# Replacements in a minibinder against nucleoside 2-deoxyribosyltransferase

The target was a Pseudomonadota nucleoside 2-deoxyribosyltransferase, a type of enzyme that transfers deoxyribose between bases. Its site combined an alanine-rich helix, the loop leading into it and the start of another helix.

Target sequence: MTAATLAASLGAAPAPALAHGAQGPSNVVSPQPLPIDDSRPRVFLGGSIDMGGAPDWQAAMTAALADMDVVILNPRRPDWNPNWRPEADEPEFRRQVEWELAALESADVIVMYFAPGTQSPISLLEMGLHARGGKLIVLAPEGFWRKGNVDITAQAYGVKQVQSLPELTAAVRDALSDAASKGRFAR

Starting binder, 67 residues: QKDPFDDLSDEEIKEFADMFPNADQFLAYIKILKEKGEGPNLKFALKAYRKFYDPNATDEEVEAYLQ

A model of the two together, with the target as the first chain:
Amino acid sequence: MTAATLAASLGAAPAPALAHGAQGPSNVVSPQPLPIDDSRPRVFLGGSIDMGGAPDWQAAMTAALADMDVVILNPRRPDWNPNWRPEADEPEFRRQVEWELAALESADVIVMYFAPGTQSPISLLEMGLHARGGKLIVLAPEGFWRKGNVDITAQAYGVKQVQSLPELTAAVRDALSDAASKGRFAR
Amino acid sequence: QKDPFDDLSDEEIKEFADMFPNADQFLAYIKILKEKGEGPNLKFALKAYRKFYDPNATDEEVEAYLQ
């Protein structure tokens, strides 16, 4: 039993987030609980997950942020069971969807990479839900199934678009640095 | 076609490699892939690292950097 656990059992005093001094980011992978006491900037790694044989871009972005003091919210769940039905009464599917909705709401930066050769219909839904919030950074290169819809929607709502993976990394790192300097008052 | 990574062009590999600010972040990616047990992704990442960061390294030498 840790000291934080003991403190929680003794009263109303909040347990401090002592692990924040750890080097590099905190990697929160669905369905791990979202940290409620962590004041660091949060980034959600949305966009394509089923990329065929293409590289795991969420792992790549996680690594590209490895020197930053941030919280990474990663929906790419490694223990996904393909037998889970994509239906509202399927408990683990519902748990994943609810996790994603909460993570998107809590994020300071939302990254959407729409990989070539993918469709990513749920990421398109999520982009629409969050297009007005000023938090999206979107890459939809040639070969993405609905690039035109992404481009037009992003232009209409002032969503930041980039044109390459290196630009995506740079934009995400810049946005997280800005969030660290501005948004430390409330979570 | 069973290994989709064999079809990537040098330009596609370079764009992916350039996603990382420096070699340390690329090595962190390789470490993540090792921890996940990702055979084809790991093999591809080692190839890309050798091509763009250390052309004289073997895959074993790159993996040793992760100690």

All structures and binding changes here were computed, and none was confirmed by measurement.

Initially, binder Phe16, Met19, Phe20, Tyr29 and Ile32 covered the target helix from Ala59 to Ala64, whose mostly small side chains let large nonpolar groups approach closely. Each trial was compared with the reference, meaning the best design so far.

## Trial 1: K36Q+N41F

K36Q+N41F was predicted to diminish binding. Neutral Gln36 gave up the binder's salt bridge to target Asp56. Binder Phe41 still lay against target Pro55 but lacked asparagine's hydrogen bond to the Asp56 backbone. Losing both polar links may have been the cost.

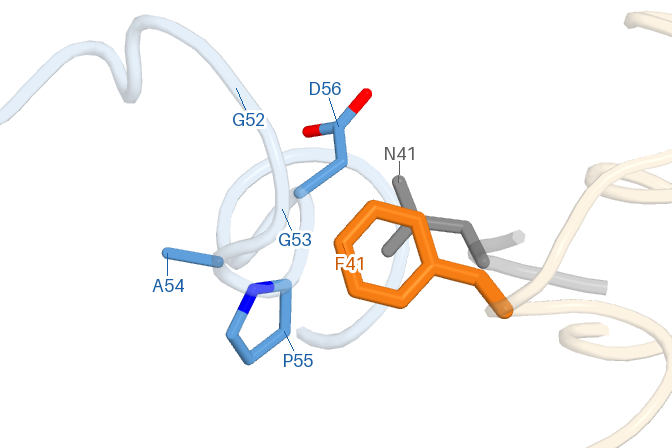
N41F beside target Gly52 to Asp56, with the old side chain gray, the new one orange and target residues blue. Here and below, any dashes link polar atoms that lie close in one sampled model; the text follows the consensus of the predictions, so the two can differ.

## Trial 2: F5L+Y29D

This pair was predicted to diminish binding sharply, and no reliable complex emerged. Binder Phe5 had rested on the target loop, and Tyr29 on target Ala59 and Ala60. Alanine methyl groups cannot compensate a buried charge, making aspartate a plausible culprit.

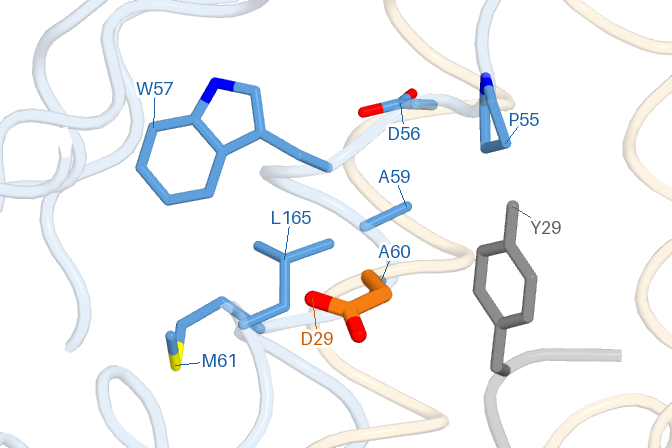
Y29D laid onto the reference pose, near target Ala59 and Ala60.

## Trial 3: E15M+M19Y+A28T+I32N

Predicted binding diminished greatly with these replacements, leaving the binder's placement uncertain. Its Met19 had fitted against target Ala60, Met61 and Leu165, and its Ile32 against Thr62 and Ala63. Rigid tyrosine and polar asparagine may have suited those surfaces poorly, though neither was tested alone.

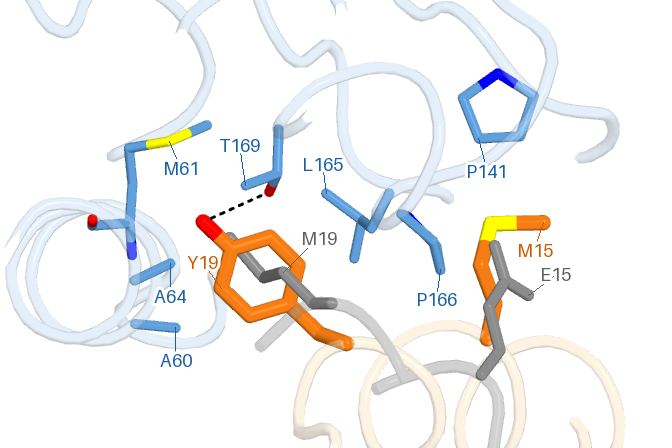
M19Y and E15M near target Ala60, Met61, Leu165 and Pro166.

## Trial 4: M19R+A28P

M19R+A28P was expected to diminish binding severely. No dependable pose was available, but arginine would bring charge to the nonpolar patch under binder Met19. Proline could distort the binder's second helix where Ala28 had met target Ala63.

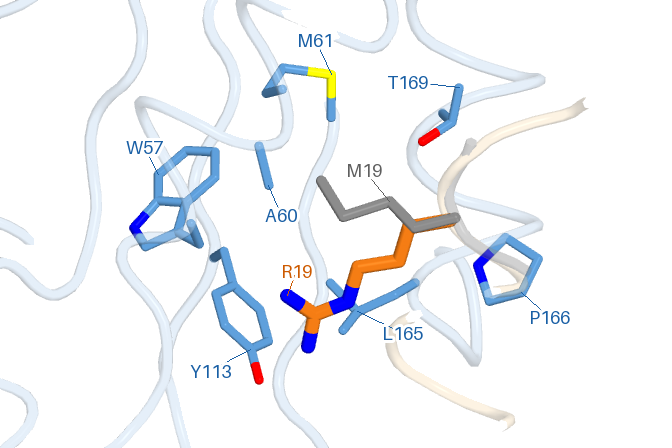
M19R laid onto the reference pose, near target Ala60, Met61 and Leu165.

## Trial 5: F5E+N41F

Together, these replacements diminished modelled binding. Binder Glu5 kept none of phenylalanine's contacts with target Gly53, Ala54 and Pro55, and binder Phe41 again lacked the hydrogen bond to target Asp56. The hold on this loop probably loosened.

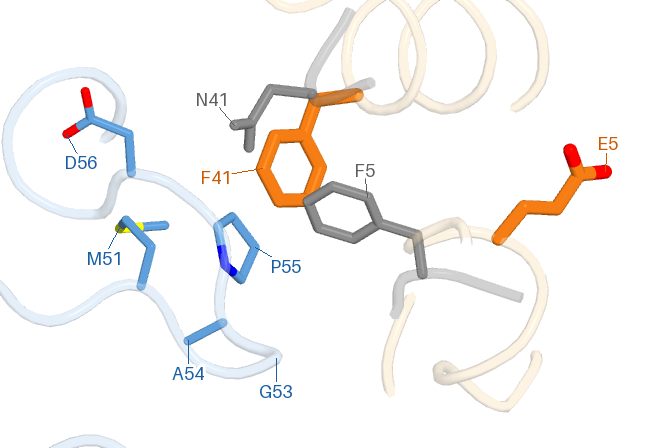
N41F and F5E beside target Gly53 to Asp56.

## Trial 6: E15K+F16E

E15K+F16E was predicted to diminish binding steeply and gave no trustworthy pose. Binder Glu15 had hydrogen-bonded to the backbone of target Leu165, while binder Phe16 had covered target Pro55 and Ala60. Reversing one charge and introducing another probably compromised both interactions.

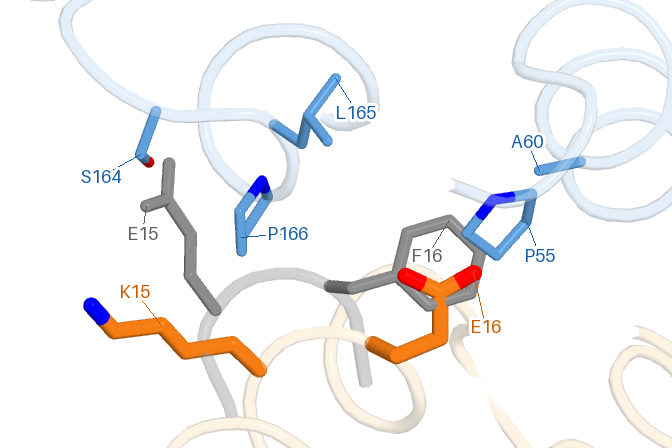
F16E and E15K near target Pro55, Ala60 and Leu165.

## Trial 7: F5N+F20W

Computed binding was greatly diminished by this pair, with no convincing complex. Asparagine removed the ring that had met the target loop. Tryptophan may have been too bulky for the place binder Phe20 occupied over target Ala60, Ala63 and Ala64.

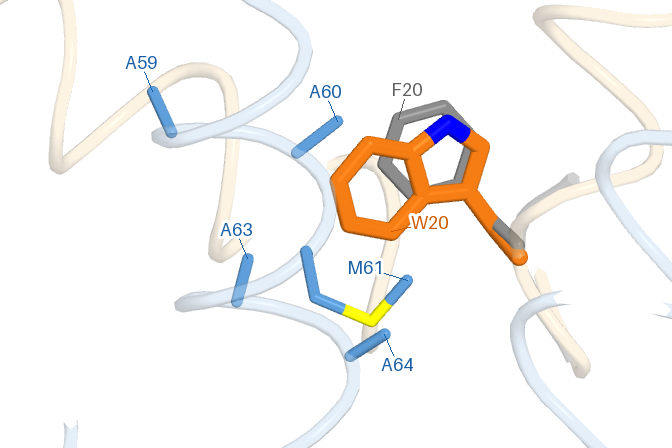
F20W near target Ala60, Ala63 and Ala64.

## Trial 8: F5S+E15W+M19Y+N41L

These four replacements were predicted to diminish binding heavily, and the binder could not be placed reliably. Its hydrogen-bonding Glu15 and Asn41 were gone, as was the Phe5 ring, while tyrosine again replaced flexible Met19. Any of these could have contributed.

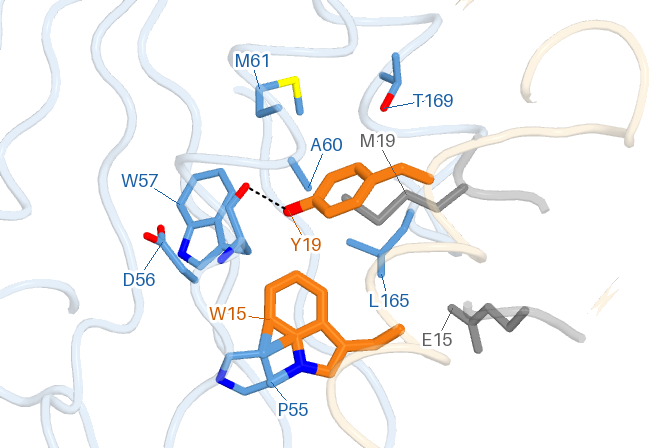
M19Y and E15W near target Trp57, Met61 and Leu165.

## Trial 9: P4D+M19V+I32A+K36Y

This combination also diminished predicted binding sharply, leaving the pose unresolved. Shortening binder Met19 and Ile32 probably left gaps over the target helix, and tyrosine could not reproduce the salt bridge to target Asp56.

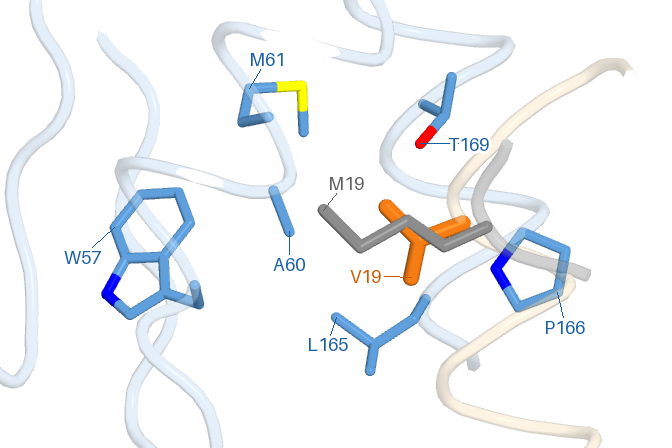
M19V laid onto the reference pose, near target Ala60, Met61 and Leu165.

## Trial 10: I13V+K14E+K36Q+N41F

These replacements were predicted to boost binding, and all four entered the reference. Binder Gln36 hydrogen-bonded to target Asp56 in place of the salt bridge, while binder Phe41 made no lasting contact. The binder's Leu8 gained contact with target Pro55 and its Glu15 with Ser164 and Leu165, although its Pro4 and Phe5 lost some loop contacts.

Since K36Q+N41F alone had fared worse, I13V+K14E made the difference in that background. Neither position touched the target steadily, which suggested an indirect effect, perhaps on how the binder's first helix sat.

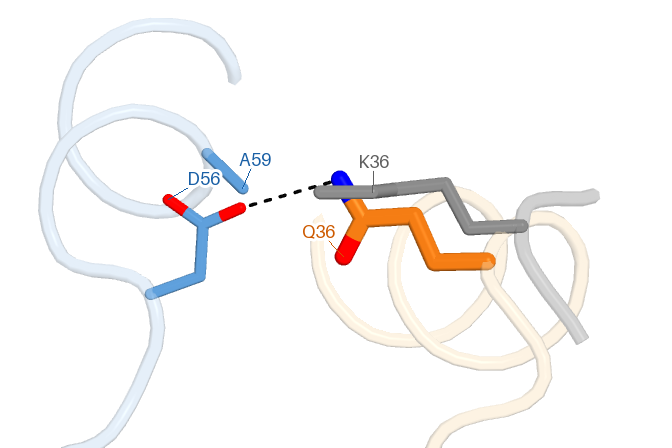
K36Q beside target Asp56 and Ala59.

## Trial 11: P4E+K31R

Against the new reference, P4E+K31R was predicted to diminish binding greatly. Binder position 4 only grazed the target before and after, and position 31 had no stable contact. However, the pose moved and binder Phe16 lost target Trp57 and Leu165, perhaps outweighing contacts gained elsewhere.

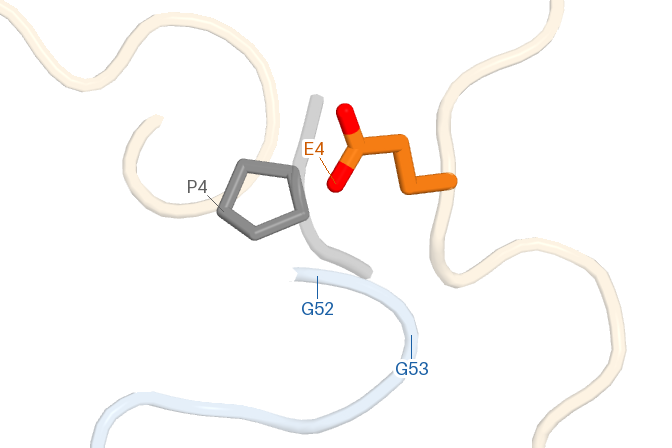
P4E near target Gly52 and Gly53, with the old binder laid onto the new pose.

## Trial 12: L8Y+P21E

Modelled binding diminished with L8Y+P21E. Binder Tyr8 traded packing on target Pro55 for a hydrogen bond to the Gly53 backbone. Binder Glu21 formed a salt bridge with target Arg173, which proline had touched, but also approached target Asp67. That repulsion and a shifted pose may have offset the new bonds.

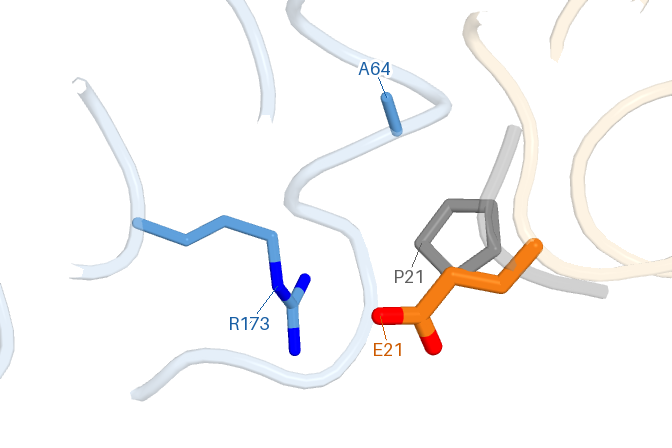
P21E near target Ala64 and Arg173.

## Trial 13: L27E+I32V

L27E+I32V was expected to diminish binding severely and yielded no credible pose. Valine shortened the side chain that had reached target Ala59 and Thr62. Binder Leu27 had no steady partner on the target, so glutamate there may instead have disturbed the binder's fold.

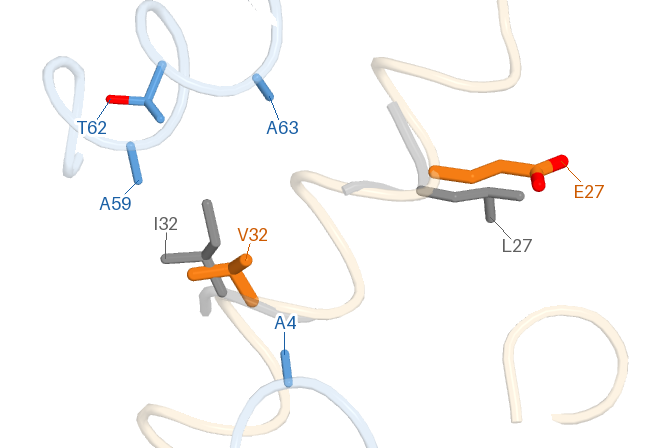
I32V and L27E with target Ala59, Thr62 and Ala63.

## Trial 14: F16L+F20I+K31R+I32M

Predicted binding diminished steeply with this set, and the complex was uncertain. Binder Phe16 had spanned target Pro55, Trp57, Ala60 and Leu165, and binder Phe20 had covered the helix's alanines. Their replacements remained nonpolar, suggesting that size and shape mattered too.

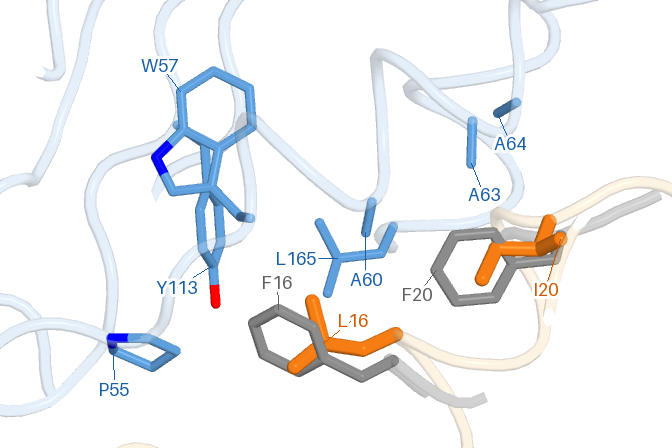
F16L and F20I near target Pro55, Trp57, Ala60 and Ala64.

## Trial 15: P21T+K47Y

P21T+K47Y was predicted to boost binding, and both replacements were carried forward. Binder Thr21 gave up proline's contact with target Arg173, while position 47, in the binder's third helix, had no persistent contact before or after. The contacts did not explain the gain.

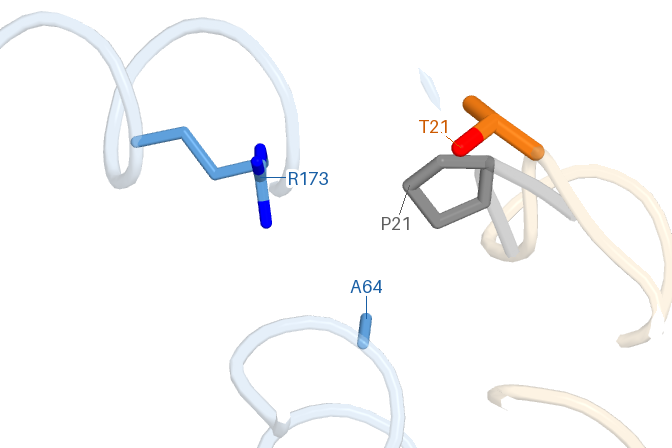
P21T near target Ala64 and Arg173.

## Trial 16: L8G+E15W+D18P+A28G

These replacements greatly diminished computed binding. In a shifted pose, binder Trp15 hydrogen-bonded to target Tyr113 but lacked glutamate's bond to the Leu165 backbone. Binder Gly8, Pro18 and Gly28 retained little or no contact with target Pro55, Pro166 and Ala63, respectively. Proline and glycine may also have destabilized the binder's helices.

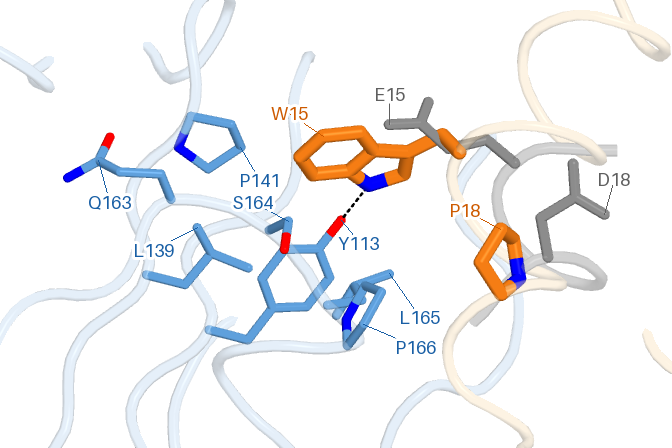
E15W and D18P near target Tyr113, Leu165 and Pro166, with the old binder laid onto the new pose.

## Trial 17: D7N+E35Q

D7N+E35Q was predicted to diminish binding sharply. Neither binder position engaged the target steadily as acid or amide, yet the binder moved, separating its Leu8 from target Pro55 and its Phe16 from Trp57. Direct contacts offered no reason for the movement.

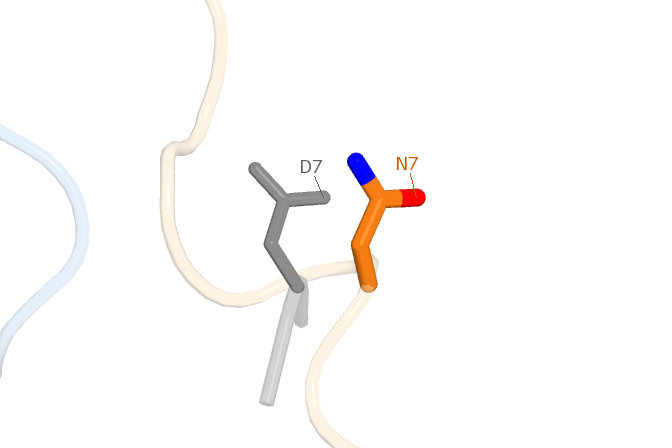
D7N, with no target residue close enough to draw.

## Trial 18: L8K+Y53M

Predicted binding was boosted by L8K+Y53M, which became the reference. Binder Lys8 only brushed target Pro55, where leucine had packed, and binder position 53 still made no steady contact. The binder's Phe20 lost target Ala63, and its Glu38 approached the like-charged target Asp56, so the contacts left the gain unexplained.

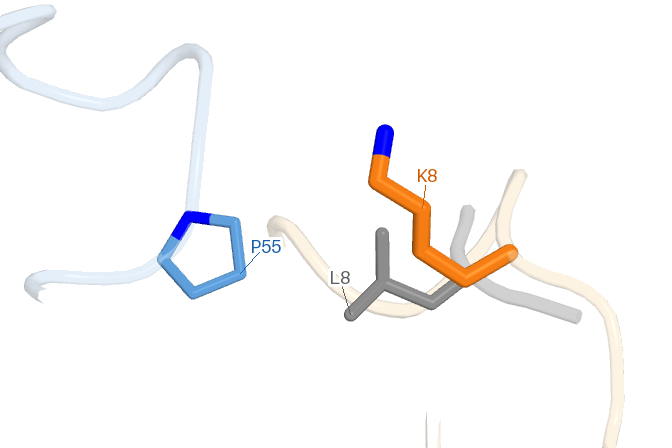
L8K beside target Pro55.

## The final design

The best design carried L8K+I13V+K14E+P21T+K36Q+N41F+K47Y+Y53M, which together were predicted to boost binding greatly over the start, with a confidently modelled interface.

Final sequence: QKDPFDDKSDEEVEEFADMFTNADQFLAYIKILKEQGEGPFLKFALYAYRKFMDPNATDEEVEAYLQ

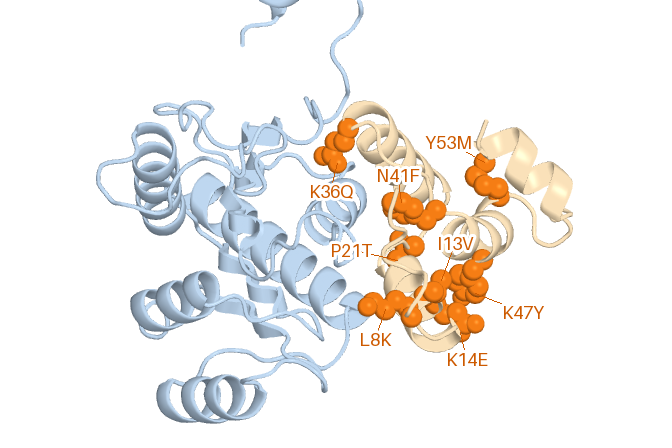
The final complex, with the target pale blue, the binder pale orange and side chains that differ from the start as orange spheres.

## What this target wants from a binder

The predictions favored a largely nonpolar face over target Ala59 to Ala63: aromatic rings at binder positions 16, 20 and 29, flexible methionine at 19, small alanine at 28 and isoleucine at 32. Around it, binder Glu15 and Gln25 hydrogen-bonded to the backbones of target Leu165 and Ala64, while binder Pro4 and Phe5 covered target Pro55.

They disfavored sets that added charge to this face, reshaped its side chains or put proline in a helix, although replacements always came in groups, so individual blame remained an inference. Every predicted gain left the central face intact and changed its rim or residues beyond it. Even there, the predictions disfavored variants that shifted the pose and drew binder Phe16 away from target Trp57.